# Shaping a minibinder for a tetratricopeptide repeat protein

A tyrosine on one of the target's helices meets leucine and phenylalanine side chains from an 84-residue helical minibinder. The target is a tetratricopeptide repeat protein from Catellatospora coxensis, or possibly one domain of it.

Target sequence: QARAMKEDVLGRLRRLLGDDHPDTISASGSLASTLHSLGDYGRARAMKEDVLGRLRRLLGDDHPATLDARFDIAVMDTFRGSLITARSEADDICRHQTRILGARHPDTQRTRELSDYLALRMGGRVKTSAKKPKRKK

Starting binder: MSEEEYLEILLRFFAVYLHAFFFFADNPEVEDEFFKYYKKLYNREEGAIEDVKDFLKKIYEEYGDEIENPDFKKALEDLIELLD

Predicted structure:
Amino acid sequence: QARAMKEDVLGRLRRLLGDDHPDTISASGSLASTLHSLGDYGRARAMKEDVLGRLRRLLGDDHPATLDARFDIAVMDTFRGSLITARSEADDICRHQTRILGARHPDTQRTRELSDYLALRMGGRVKTSAKKPKRKK
Amino acid sequence: MSEEEYLEILLRFFAVYLHAFFFFADNPEVEDEFFKYYKKLYNREEGAIEDVKDFLKKIYEEYGDEIENPDFKKALEDLIELLD
């Protein structure tokens, strides 16, 4: 039901305000998040990429809204198993946020946590239950 | 509990949080609670495991029927079971 409502709202905002209006972009991003939460990962990512492209063009690479869209895509890439790409993006986002918002800003901390999580996932240092003892021969 | 078991719980909780991040996009108070409990786990606070178990059960009771994504539902159910 939230999906259908958000689709209707987005359609109305596009007609009234156009694709590049901040309210239209926000509604598109909200629908993308809902689609991801429903498991429609392909549409969700495609919509968020479109949102990112508009935000970059309108607000620039350093605007918090642009960085938020990039963060969302990095999370979506994590679910796709693109862990190297996701971590590279999280690290770059975190550098921008640290410069612009500060290291203690909640958005910066959230991005650092994602980077740390991805490092643990990728490191192979998390021991498996099947780790063998020393060899007999 | 071994460090390996603790790290598994921490990683599984963050994975659940990433699902919740999009599911609760319109409910920032719930997202804030996930982050609070993640920090409790990360910092090895006394009672964090029990607190997380109680929190996840509450989330499942209140929102479980609304979770249509089978990956999210399984991740949540599996972690709750691991903590029981």

All structures and outcomes here come from computational prediction rather than measurement. Each change is made to the working design, the best binder so far.

## Design 1

Binder Y17 grazes target R110, and binder H19 rests on target F79. How would binding shift with Y to A at position 17 and H to F at position 19?

It would likely weaken sharply. No reliable pose emerges, and neither change can be blamed alone.

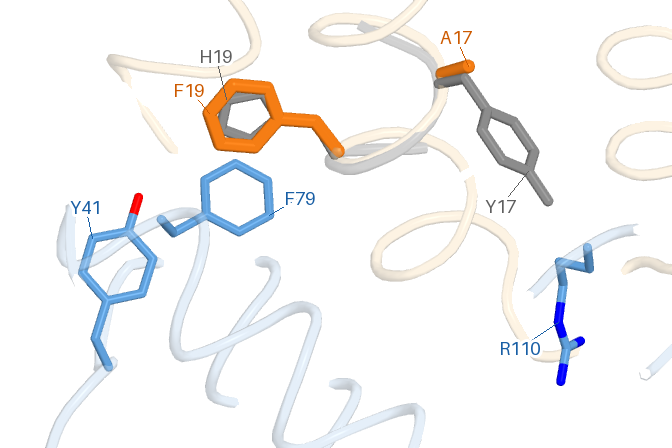
Y to A at position 17 and H to F at position 19 (old gray, new orange), overlaid on the earlier pose by target Y41, F79 and R110 (blue). The close-ups each come from a single predicted structure, whose polar contacts are dashed; the description keeps to bonds found in a majority of the models.

## Design 2

Binder E4 has no steady partner, while L18 sits against target V75, F79, L114 and Y117. Where do E to A at position 4 and L to A at position 18 land the binder?

Far below the working design, with no dependable predicted pose. Lost hydrophobic packing at 18 is plausible, though not isolated.

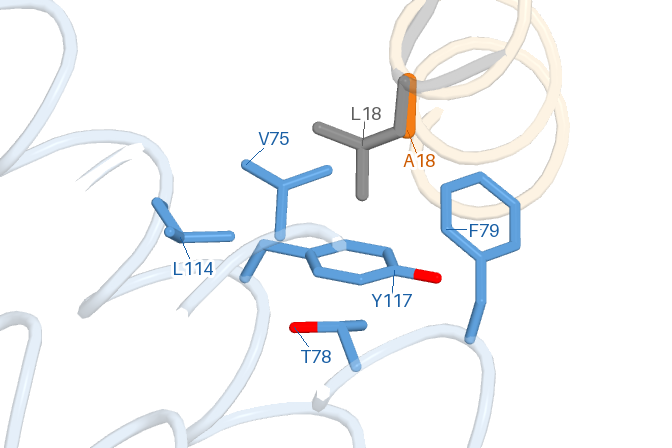
L to A at position 18, overlaid on the earlier pose by target V75, F79, L114 and Y117.

## Design 3

Binder F22 nestles among target S33, H36, D72, V75 and M76; binder E31 brushes target R110. If I introduce F to W at position 22 and E to D at position 31, does binding go down?

Yes, predicted binding drops steeply, and placement becomes uncertain. Tryptophan may be too bulky, though the aspartate could contribute.

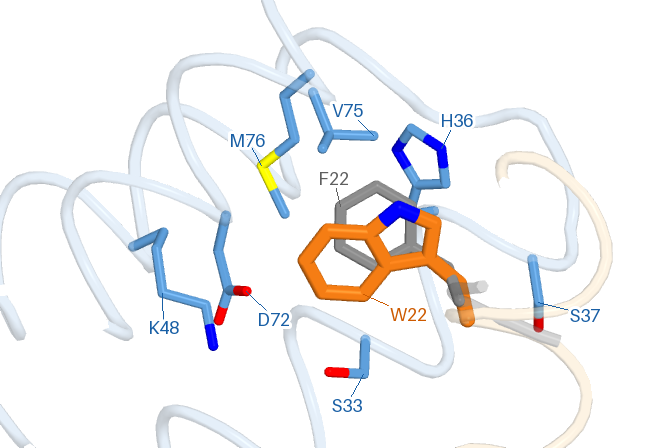
F to W at position 22, among target S33, H36, D72, V75 and M76.

## Design 4

Binder D71, on helix 4, hydrogen-bonds to target Y41. How would binding shift with D to S at position 71?

It would probably weaken greatly. Both this position and binder N69 lose their bonds to Y41, although N69 gains one to the backbone of target S37. Serine may be too short to reach.

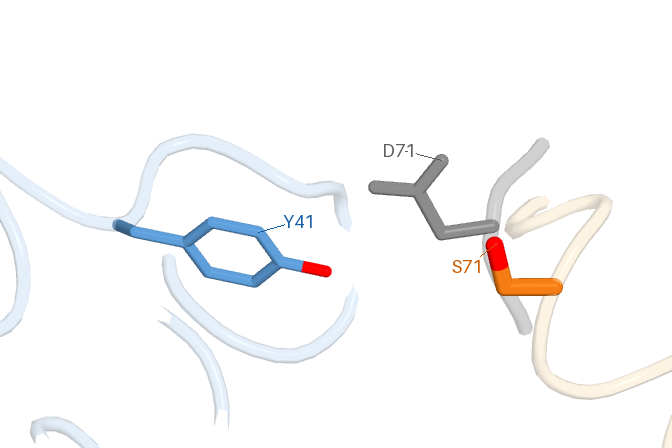
D to S at position 71, beside target Y41.

## Design 5

Binder A15, on helix 1, just reaches target Y117. Where does A to V at position 15 land relative to the working design?

Far below it in the prediction. Valine presses against Y117, which binder L18 stops contacting. Its branched shape may fit poorly, but the contacts alone do not explain the drop.

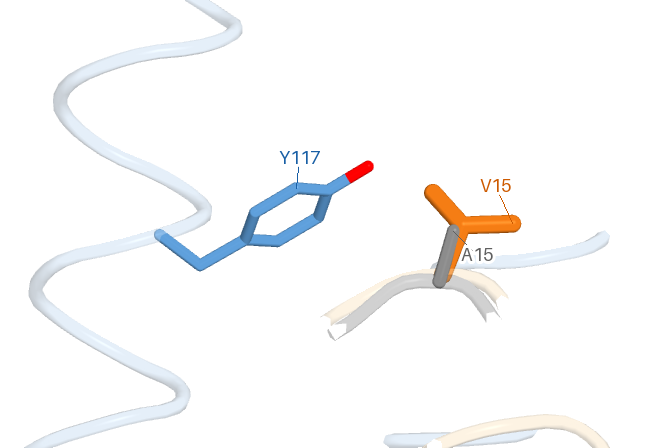
A to V at position 15, beside target Y117.

## Design 6

Binder L11, on helix 1, lies against target Y117 and L120. If I introduce L to M at position 11, does binding go down?

No, predicted binding holds about steady, and leucine stays. Methionine keeps those partners and adds target R121, suggesting that either hydrophobic chain serves.

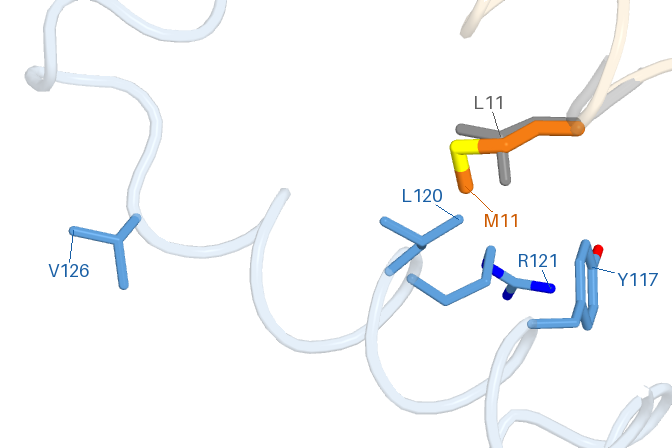
L to M at position 11, near target Y117, L120 and R121.

## Design 7

Binder L18 joins helix 1 to target V75, F79, L114 and Y117. How would binding shift with L to F at position 18?

It would likely become much weaker. Phenylalanine keeps V75 and L114 but loses F79 and Y117, so shape seems to matter as well as hydrophobicity.

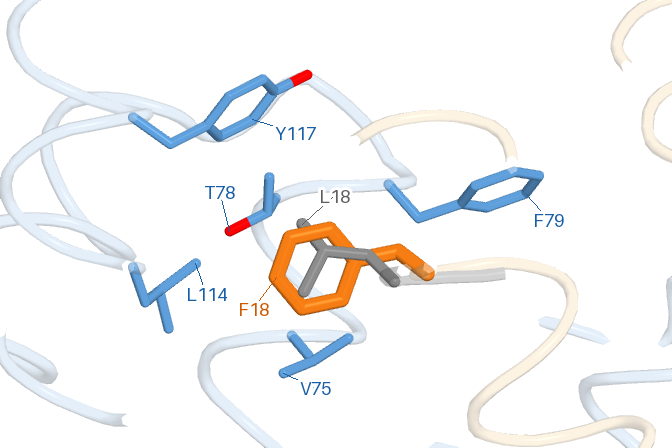
L to F at position 18, among target V75, F79, L114 and Y117.

## Design 8

Binder L7 touches target V126, and binder F14 lies across target E113, L114 and Y117. Where do L to E at position 7 and F to H at position 14 land the binder?

Far below the working design, without a trustworthy modelled pose. Both make helix 1 more polar, and either could spoil its packing.

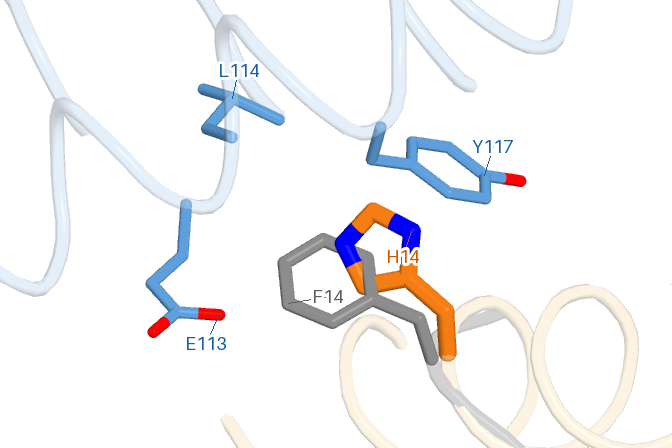
F to H at position 14, overlaid on the earlier pose by target E113, L114 and Y117.

## Design 9

Binder F22 contacts target S33, H36, D72, V75 and M76. If I introduce F to H at position 22, does binding go down?

Yes, it is predicted to plunge, leaving no clear pose. The smaller, more polar ring probably suits V75 and M76 poorly.

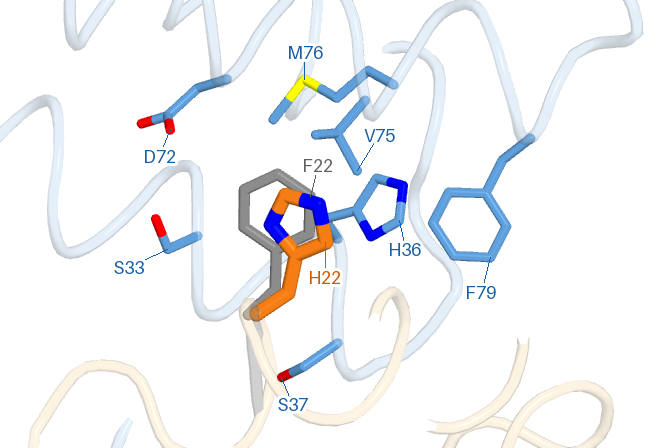
F to H at position 22, overlaid on the earlier pose by target H36, D72, V75 and M76.

## Design 10

Binder F14 covers target E113, L114 and Y117. How would binding shift with F to S at position 14?

It would probably weaken severely. The binder cannot be placed reliably, presumably because small, polar serine cannot replace the ring's broad nonpolar surface.

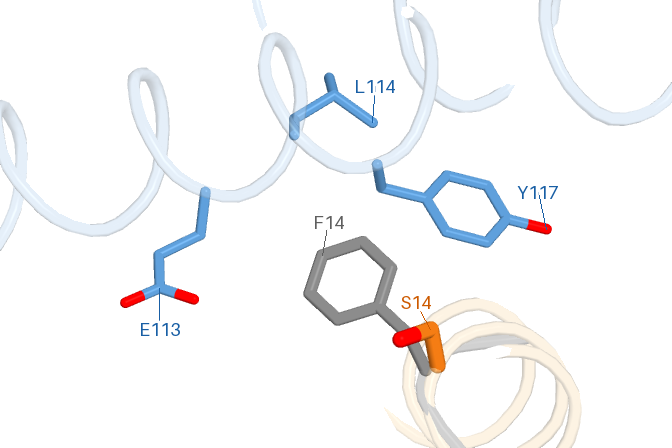
F to S at position 14, overlaid on the earlier pose by target E113, L114 and Y117.

## Design 11

Binder E68, in a loop, leans on target L38. Where does E to T at position 68 land relative to the working design?

About on par in the prediction, so it is not kept. Threonine only skims L38. Binder N69 gains a hydrogen bond to target S37's backbone, while binder Y38 loses one to target E113, perhaps an even trade.

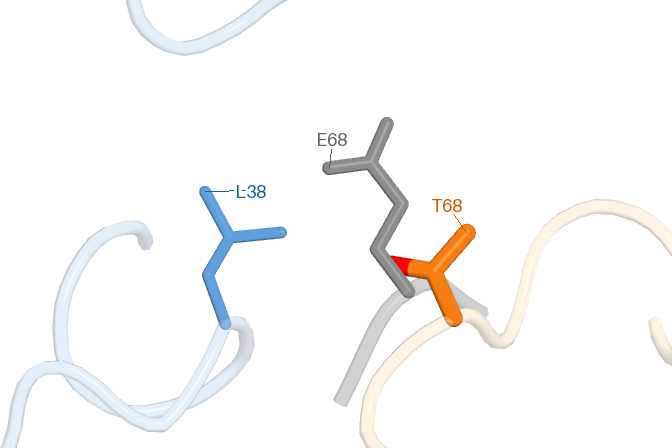
E to T at position 68, beside target L38.

## Design 12

Binder F23, late in helix 1, rests on target S37. If I introduce F to R at position 23, does binding go down?

Yes, computed binding falls sharply, with no convincing pose. A flexible, charged chain may be unable to pack as the ring does.

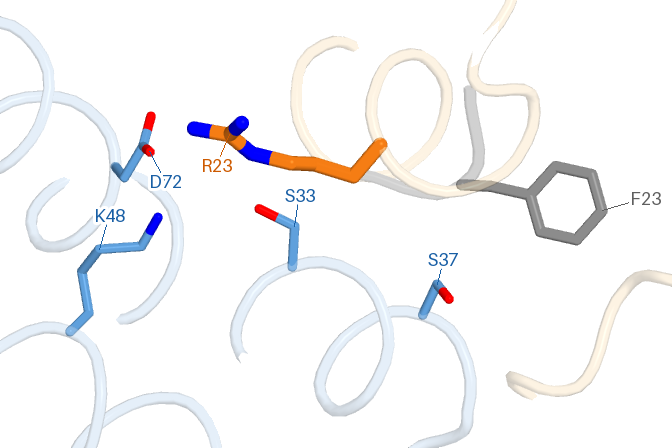
F to R at position 23, overlaid on the earlier pose by target S33, S37, K48 and D72.

## Design 13

Binder F21, on helix 1, sits against target F71 and D72. How would binding shift with F to Y at position 21?

It would probably strengthen, and this becomes the working design. The ring keeps its packing and gains a hydrogen bond to D72. Tyrosine's hydroxyl suits a carboxylate, which likely explains the gain.

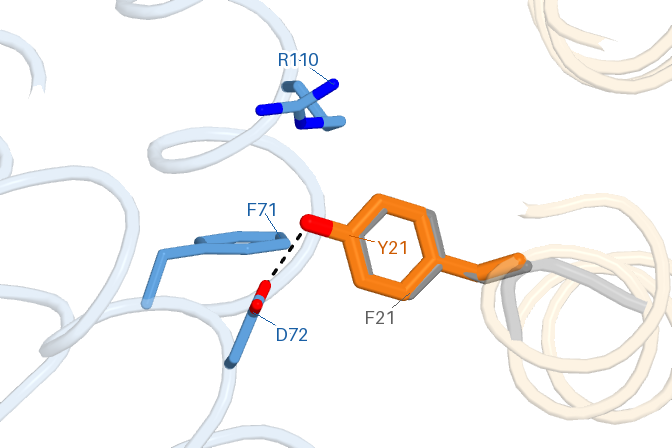
F to Y at position 21, near target F71, D72 and R110.

## Design 14

Binder D51, on helix 3, makes no lasting target contact. Where does D to K at position 51 land relative to the working design?

Roughly level in the prediction, so aspartate stays. Lysine also finds no partner, probably why the charge reversal matters little.

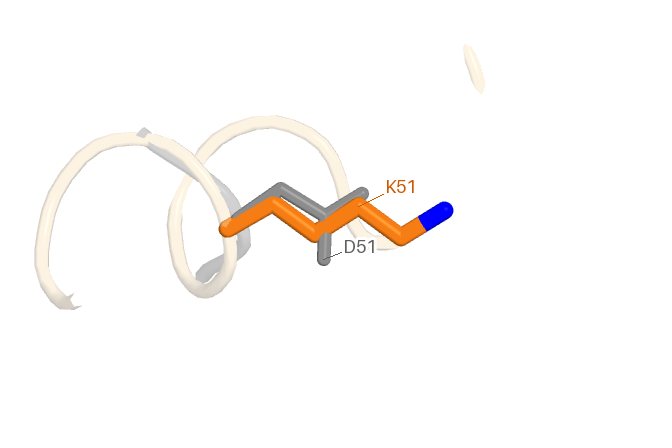
D to K at position 51, with no target residue nearby.

## Design 15

Binder A15 grazes target Y117, and binder Y42, on helix 2, brushes target E113 and D116. If I introduce A to P at position 15 and Y to K at position 42, does binding go down?

No, predicted binding goes up, and both changes are kept. Proline settles against Y117, while lysine forms salt bridges with E113 and D116. Binder N69 gains a hydrogen bond to target H36's backbone, binder Y38 loses its bond to E113, and binder L18 leaves target L114 and Y117. Charge pairing is a plausible cause, but neither change is tested alone.

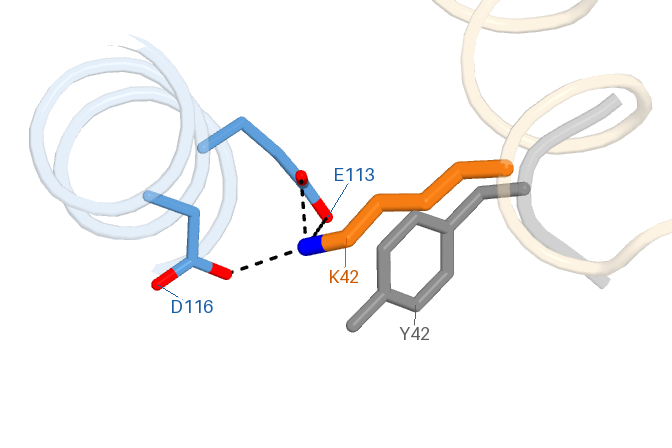
Y to K at position 42, near target E113 and D116.

## Design 16

Binder K39, on helix 2, hydrogen-bonds to target Q109. How would binding shift with K to M at position 39?

It would probably hardly shift, so lysine stays. Methionine lies against target E113 instead, and binder Y38 regains its hydrogen bond there, possibly offsetting the loss.

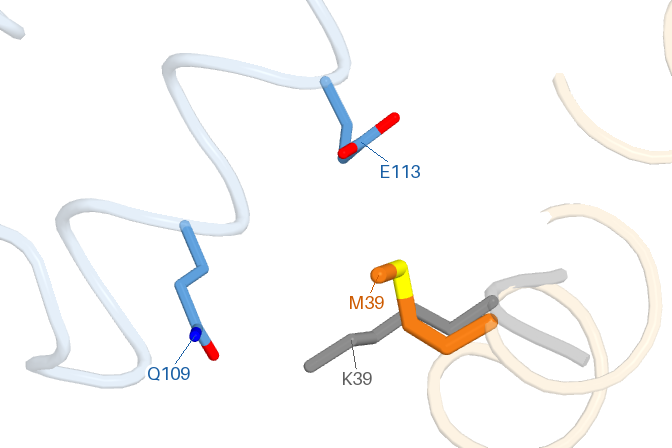
K to M at position 39, near target Q109 and E113.

## Design 17

Binder F35, on helix 2, spans target Q109, R110 and E113. Where does F to I at position 35 land relative to the working design?

Below it in the prediction. Isoleucine makes no steady contact, probably lacking the ring's reach. Binder Y21 and K39 lose target R110 and Q109 respectively, and binder F23 trades packing on target S37 for a backbone hydrogen bond.

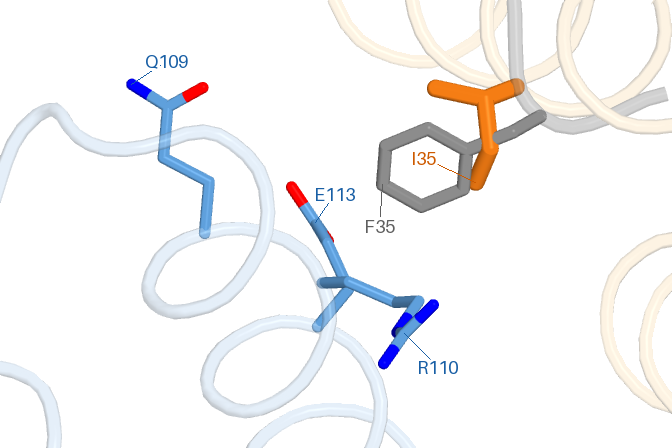
F to I at position 35, near target Q109, R110 and E113.

## Design 18

Binder L11 touches target Y117 and L120, while binder D51 has no steady partner. If I combine L to M at position 11 with D to K at position 51, does binding go down?

No, it is expected to hold about steady, and neither is kept. Methionine again adds target R121 and lysine stays clear of the target, so both seem as neutral together as apart.

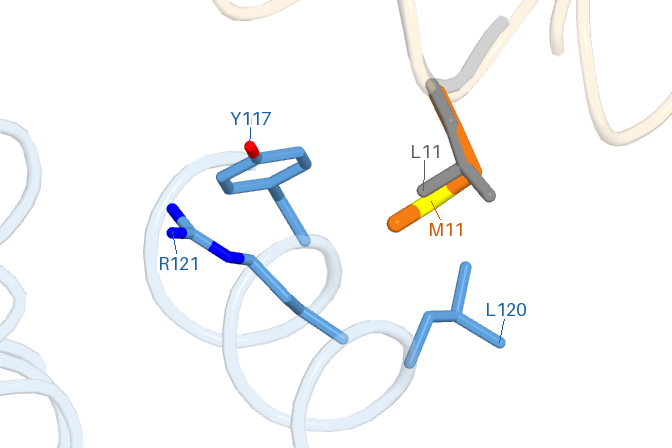
L to M at position 11, beside target Y117, L120 and R121.

## What the target wants

Design 15 is the best overall, with predicted binding far better than the start. It carries F to Y at position 21, A to P at position 15 and Y to K at position 42.

Final binder: MSEEEYLEILLRFFPVYLHAYFFFADNPEVEDEFFKYYKKLKNREEGAIEDVKDFLKKIYEEYGDEIENPDFKKALEDLIELLD

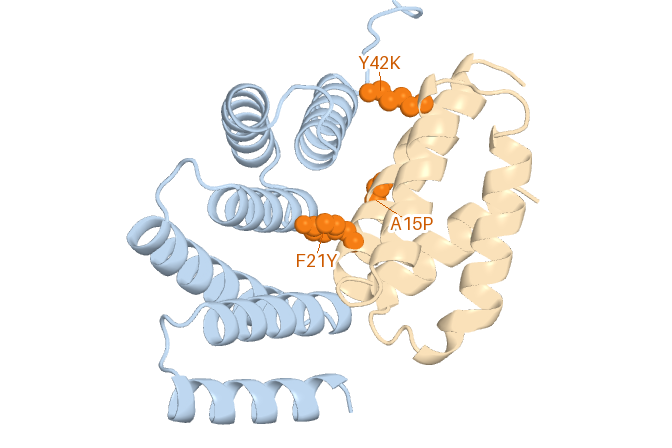
The final complex, with the target pale blue, the binder pale orange and changed side chains as orange spheres.

The predictions favor a closely fitted hydrophobic face on binder helix 1: F14 against target L114 and Y117, L18 against target V75 and F79, F22 against target H36 and M76, and F23 against target S37. Position 11 accepts leucine or methionine.

Around that face, they favor polar partners: binder Y21 for target D72, binder N69 and D71 for target Y41, and binder K42, tested only alongside P15, for target E113 and D116. Position 35 prefers phenylalanine to isoleucine, while 39, 51 and 68 tolerate the changes tried.

They argue against polar or charged replacements at 14, 22 and 23, phenylalanine at 18, valine at 15 and serine at 71.